# Side chains at the interface of a minibinder and a VOC family protein

The target is a VOC family protein from Chloroflexota.

Target sequence: MPKVVHFELPFDDAERANRFYADVFGWQLSKWDGPEEYYLQNTGGDDEPYGIGGALISRGAAVNSGGTLVVINVDDLDAYVAKVTAAGCEIVTPRTPIPGVGHFANFRDTEGNVVGMFMDDDNAA

Starting minibinder: SPGETPEERAERIRRTRELLLLVLADMERFVARYRAAGPDDREARSLADGGFQNQPHQAQAFFVYMYTNGDLDDELVRYYREIVAAHRRAR

Co-folded model of the target and the binder:
């Protein structure tokens, strides 16, 4: 049911990080030319199963205090926010609707990692 | 964003739109591949469906970024939703 569907890895040097993942793992990163450096990675291709997609993100823009972010897809965000809170974890980004797309929230797990949750919802307002 | 000139903001919005459009075009391509695959070509259908399961999450990451910067583009959200609906109909 809930699965990791997105990741974000922080970098300090965009060119070094992009070169490393391209040279070692063959990643084809798409540069996002905005105020924050953000590089998209598709982990599949036309003739192979797709893996989990993600991004490289500037460490200053990363929500997880310079650590890796994973985002878990859920079918009932309010229920999982309640479960996370009942487990004693902090909600660091409250339930936030993205109109027409869905809802997200971020929490700090029992180990201090910030983790994202996303629920699809065509009717988010 | 604070500290961002109007020109810098316009350029960021333009480039963000360009990248998001590439993701949306990929999503449409997976729908087209699913439709083109015969019911007997299970591998082609599985690959197209698997690619589609992952690509909407890339688009959602762009929408989160746009929303948090106050730049959510309603027309691109509509396009995204149309592609998702088309995928549901093709299955």
């Amino acid at each position: 049911m809930p699965k990791v569907v997105h990741f974000e890895l922080p970098f300090d040097d965009a060119e070094r990080a992009n070169r490393f993942y391209a040279d070692v793992f063959g990643w084809q990163l798409s540069k996002w030319d905005g105020p924050e450096e953000y590089y998209l990675q598709n982990t599949g291709g036309d003739d192979e199963p797709y893996g989990i997609g993600g991004a490289l993100i500037s460490r200053g823009a990363a929500v997880n205090s310079g650590g890796t972010l994973v985002v878990i897809n859920v079918d009932d965000l309010d229920a999982y926010v309640a479960k996370v809170t009942a487990a004693g974890c902090e909600i660091v980004t409250p339930r936030t609707p993205i109109p027409g797309v869905g809802h997200f929230a971020n929490f700090r797990d029992t180990e201090g990692n910030v983790v994202g949750m996303f629920m699809d919802d065509d009717n988010a307002a | 964003s604070p500290g961002e000139t109007p020109e810098e903001r316009a350029e960021r919005i333009r480039r963000t739109r360009e990248l998001l459009l590439l993701v949306l075009a990929d999503m449409e391509r997976f729908v087209a591949r699913y439709r083109a695959a015969g019911p007997d070509d299970r591998e082609a259908r599985s690959l197209a469906d698997g690619g589609f399961q992952n690509q909407p999450h890339q688009a959602q990451a762009f929408f989160v970024y746009m929303y948090t910067n106050g730049d959510l583009d309603d027309e691109l959200v509509r396009y995204y939703r149309e592609i998702v609906a088309a995928h549901r109909r093709a299955r």

All structures here are predicted, and every effect on binding is computed from them rather than measured.

## The binder's second helix

What happens when Y67T puts a small, branched side chain in place of an aromatic ring on helix 2? Predicted affinity increases. The tyrosine lies against target T96, I98 and P99, whereas the threonine keeps I98 and reaches F104, suggesting that a compact residue fits this largely hydrophobic patch better. Elsewhere, binder R15 gains a salt bridge to target E36, and binder D26 a hydrogen bond to target Y50. This variant becomes the template, the design on which further mutations are made.

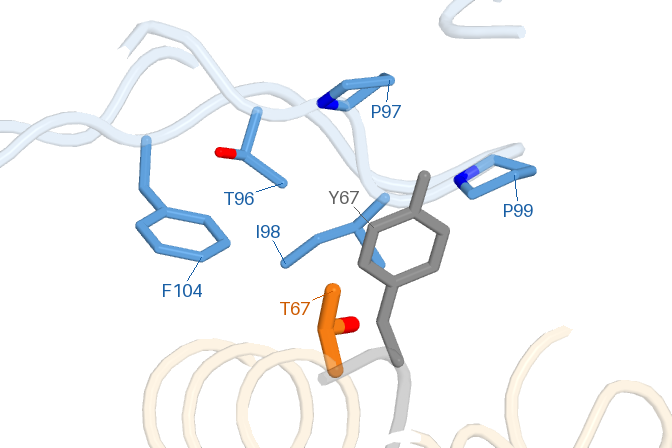
Y67T, with the old side chain in gray, the new one in orange, and target residues including T96, I98, P99 and F104 in blue. Only one of the repeated predictions is pictured each time, with dashes for its possible hydrogen bonds; the discussion ignores those that don't recur across predictions.

How does Q60V, in the middle of the same helix, compare with that template? The modelled interface deteriorates sharply. Glutamine rests on target F118 and hydrogen-bonds to target D120. Valine preserves the nonpolar contact but has no donor to offer the carboxylate, a likely reason for the loss.

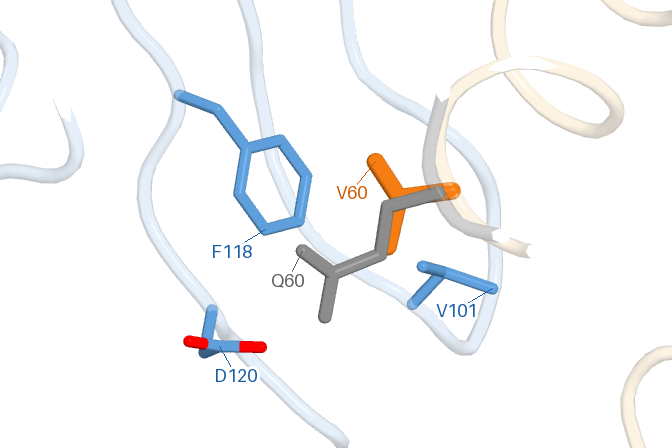
Q60V beside target V101, F118 and D120.

What about H57N, a helical turn earlier? It is predicted to impair binding. Both histidine and asparagine touch target V5, so the local contacts do not explain the result. Farther away, binder D26 loses its bond to target Y50, and binder Y65 parts from target Y38.

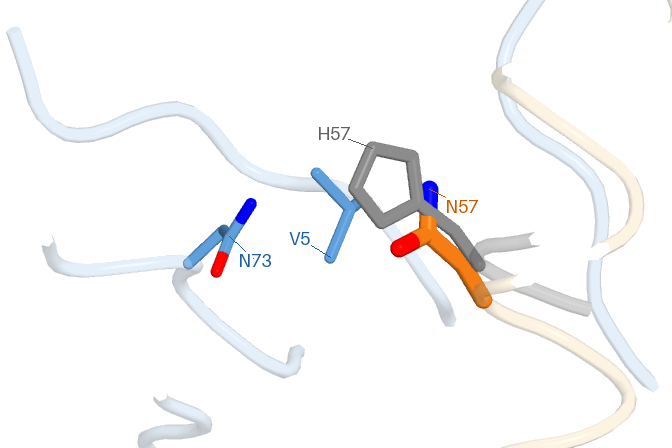
H57N with target V5 and N73.

Suppose position 60 takes a large ring, as in Q60W: what follows? This variant is far inferior by the score. Tryptophan retains target F118 and adds V101, but the hydrogen bond to target D120 disappears. Extra hydrophobic contact apparently cannot make up for that polar partnership.

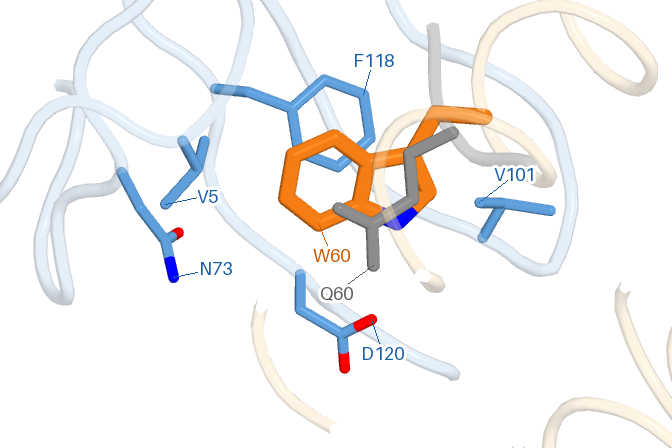
Q60W among target V5, N73, V101, F118 and D120.

Where does Q60F, with a smaller ring, rank? Predicted affinity decreases greatly. The complex cannot be modelled with confidence, so the new contacts are unknown, although phenylalanine has no group that could reproduce glutamine's hydrogen bond to target D120. The template keeps Q60.

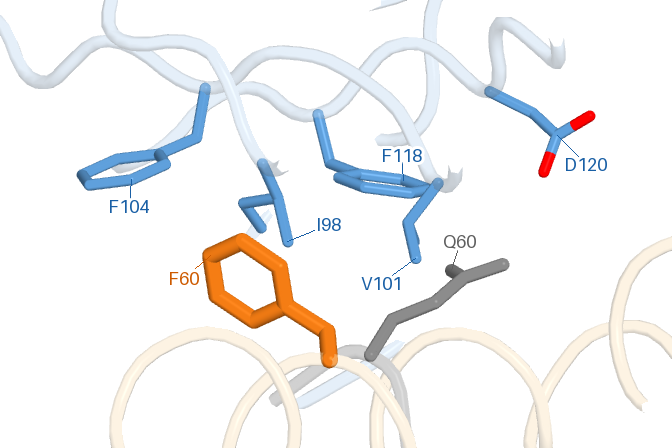
Q60F shown with target V101, F104, F118 and D120.

## The flanking helices

On helix 1, what does exchanging an acid for an aromatic residue, D26Y, do? The variant is predicted to bind much more weakly. Aspartate accepts a hydrogen bond from target Y50, while tyrosine only grazes target N42. Binder Q55 also loses contact with target Y50, so the bulky ring may disturb the fit around this loop.

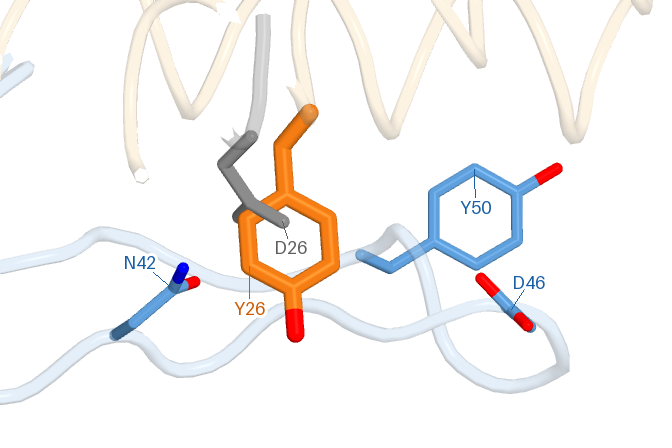
D26Y near target N42, D46 and Y50.

How does the same helix respond to R15Y, which replaces a positive charge with a ring? The result is far inferior by the score, with no reliable placement of the binder. In the template, arginine forms salt bridges with target D33 and E36. A neutral tyrosine probably suits this acidic loop poorly, though its own contacts cannot be read.

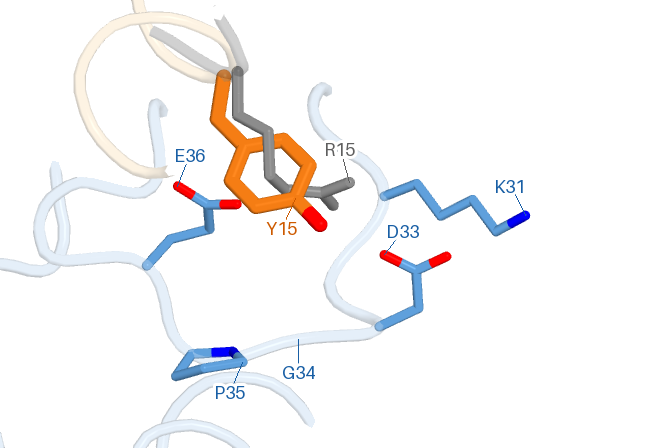
R15Y laid onto the template's pose, with target D33, P35 and E36.

What if a trial preserves the charge, as R12K does on helix 1? Predicted affinity decreases. Arginine only brushes target E37, and lysine finds no lasting partner. That small local difference explains little, but binder R15 loses target E36 and binder Q58 loses its hydrogen bond to target H6, so the effect may be indirect.

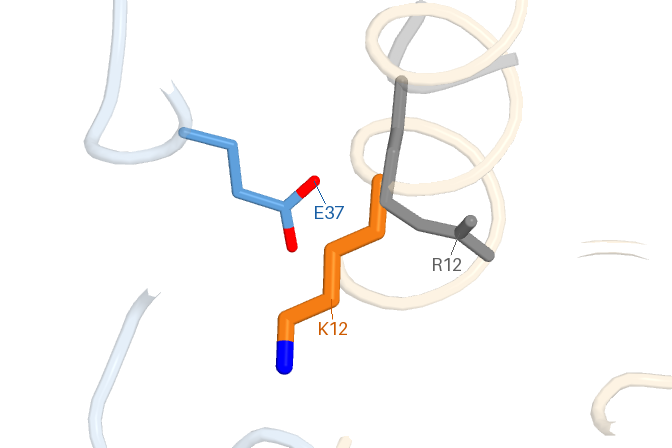
R12K and target E37.

Over on helix 3, what is the effect of R88W? The modelled interface deteriorates. Arginine makes a salt bridge with target D122, whereas tryptophan settles against nothing on the target. An acidic loop residue is presumably better served by a long, positive side chain. None of these flanking mutations enters the template.

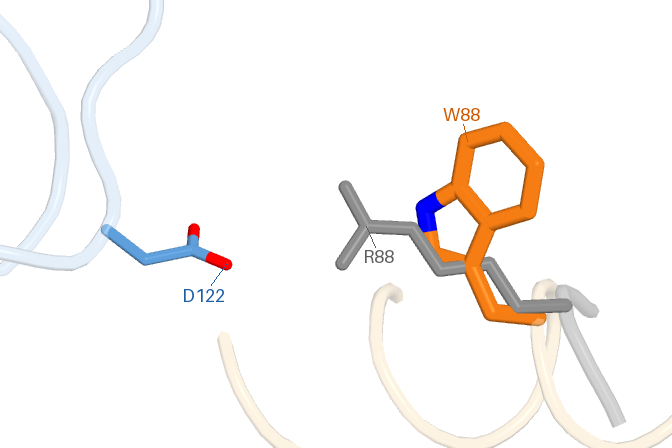
R88W and target D122.

## The centre of the interface

Back on helix 2, how does the branched, aliphatic side chain of Q60I fare? It is predicted to impair binding, though less severely than the other replacements here. Isoleucine keeps the contact with target F118 and gives up the bond to D120. Losing glutamine's amide is the likely common cost, but the contacts do not show why isoleucine suffers less.

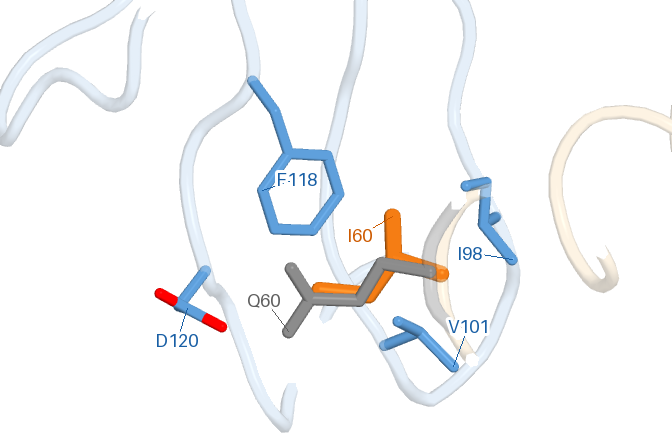
Q60I beside target I98, V101, F118 and D120.

What comes of shortening a nearby amide by one carbon, with Q58N? Predicted affinity is essentially unchanged. Glutamine hydrogen-bonds to target H6 and the backbone of Q41 and G54, and lies against target L40 and G53. Asparagine retains only L40. The contacts do not explain this tolerance, a reminder that a modelled hydrogen bond need not contribute much. Q58 stays.

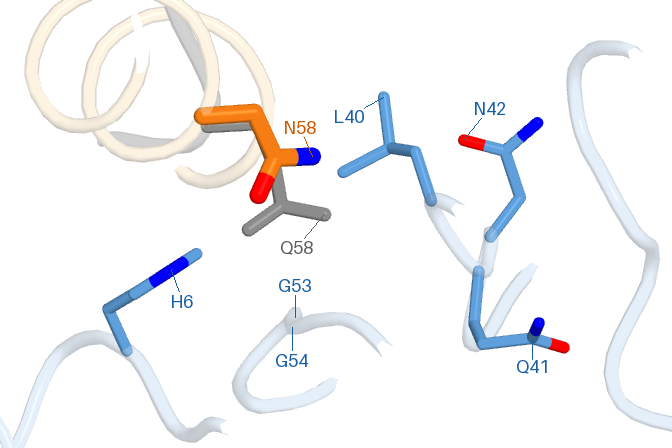
Q58N with target H6, L40, Q41, G53 and G54.

And F62I, which trades a ring on helix 2 for a smaller hydrophobic group? The modelled interface improves. Phenylalanine presses against target Y38 and L40, which isoleucine scarcely reaches. Meanwhile binder L19 meets target L40, and binder R15 and Y65 meet target P35, so removing bulk may let the neighbours settle closer. The gain comes even though binder R15 and D26 lose their links to target E36 and Y50, respectively. F62I joins Y67T in the template.

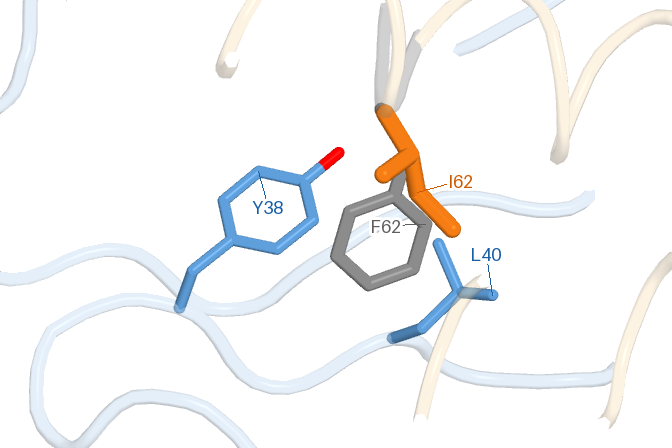
F62I next to target Y38 and L40.

What does P56K do, placing a lysine where helix 2 has a proline? The variant is predicted to bind more tightly. Proline has no consistent contact with the target, while lysine forms a salt bridge with target D120, already the partner of binder Q60. Charge pairing is a plausible cause, and removing a proline may also favor the helix. In addition, binder R15 regains its bridge to target E36, and binder Y80 meets target V101. The template takes on P56K.

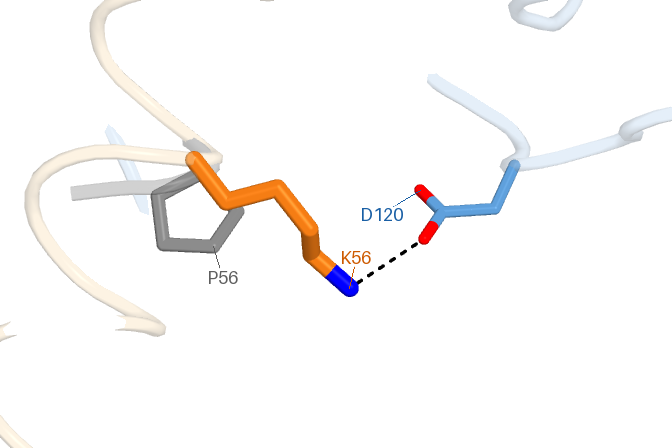
P56K and target D120.

## Contacts with the target's loops

Does lengthening an amide on helix 2, through N54Q, make a difference? The variant is about level with the template by the score. Like asparagine, glutamine touches target Y50 and bonds to the backbone of G51. It adds hydrogen bonding to target T43 and contact with G53, while binder R33 stops packing against target D46. The additions bring no clear net benefit, and N54 remains.

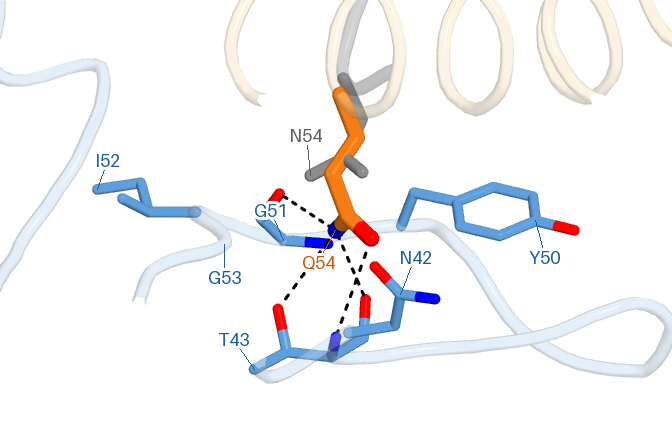
N54Q among target T43, Y50, G51 and G53.

How much changes when Y65F removes a hydroxyl from helix 2? Predicted binding holds about steady. Tyrosine lies against target P35 and E37 and hydrogen-bonds to the latter. Phenylalanine loses that bond, keeps the packing and adds target Y38. Either the hydroxyl matters little or the new contact offsets its loss. The template retains Y65.

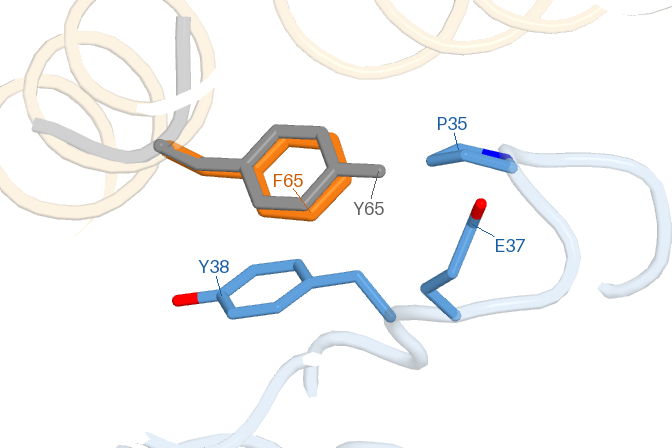
Y65F beside target P35, E37 and Y38.

What if position 54 shrinks, as in N54S? The modelled interface is about as good as before. Serine still touches target Y50 but lacks the bond to the G51 backbone, while binder Q58 gains a hydrogen bond to target N42. This position seems to accept polar side chains of several lengths, and the mutation is not carried forward.

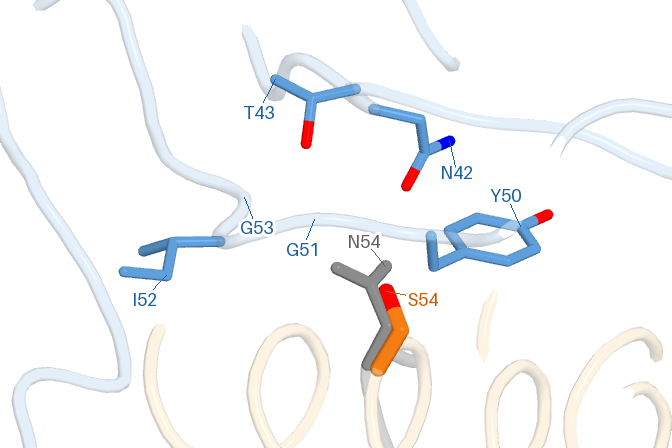
N54S with target N42, Y50 and G51.

On helix 1, what follows from swapping a ring for a branched chain with F30I? Predicted affinity hardly moves. Phenylalanine leans on target Y50, whereas isoleucine makes no persistent contact. Binder L19 picks up target Y38, and binder R15 loses its bridge to target E36. The ring's contact appears dispensable, but the template stays as it is.

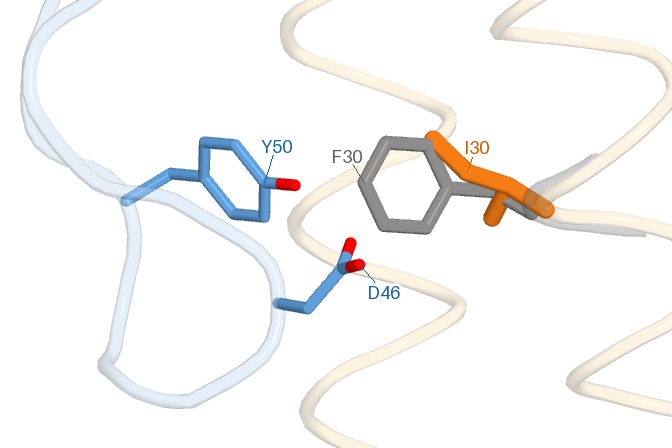
F30I near target D46 and Y50.

## The whole interface

The best design carries Y67T, F62I and P56K, and is far superior to the starting minibinder by the score.

Final sequence: SPGETPEERAERIRRTRELLLLVLADMERFVARYRAAGPDDREARSLADGGFQNQKHQAQAIFVYMTTNGDLDDELVRYYREIVAAHRRAR

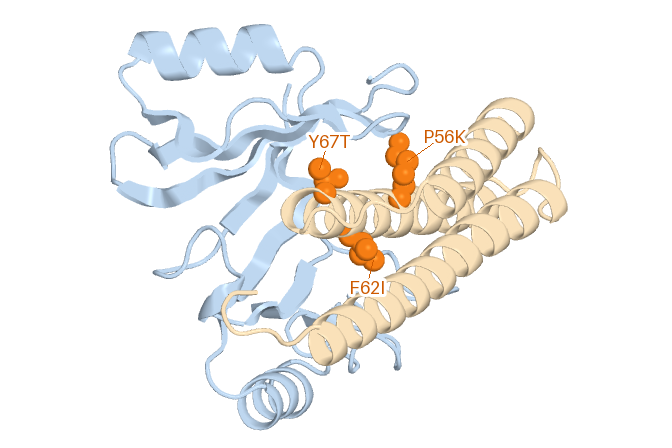
The final complex, with the target in pale blue, the binder in pale orange, and the side chains from P56K, F62I and Y67T as orange spheres.

What, then, does this target want from a binder? The predictions favor polar partners for target D120 on helix 2: glutamine at binder position 60, which also rests on target F118, and lysine at 56. They prefer histidine to asparagine at 57, against target V5. At 62 and 67 they favor compact, branched residues over aromatic rings, with binder T67 joining the untested V64 on target I98 and F104.

On the flanks, the predictions favor arginine at binder positions 15 and 88, facing target E36 and D122. They also prefer arginine to lysine at 12 and aspartate to tyrosine at 26, although neither position holds a steady contact in the final model. Binder positions 30, 54, 58 and 65 tolerate the conservative replacements tried. The changes to avoid, by these predictions, are hydrophobic residues at 60 and bulky aromatics in place of the charged residues at 15, 26 and 88.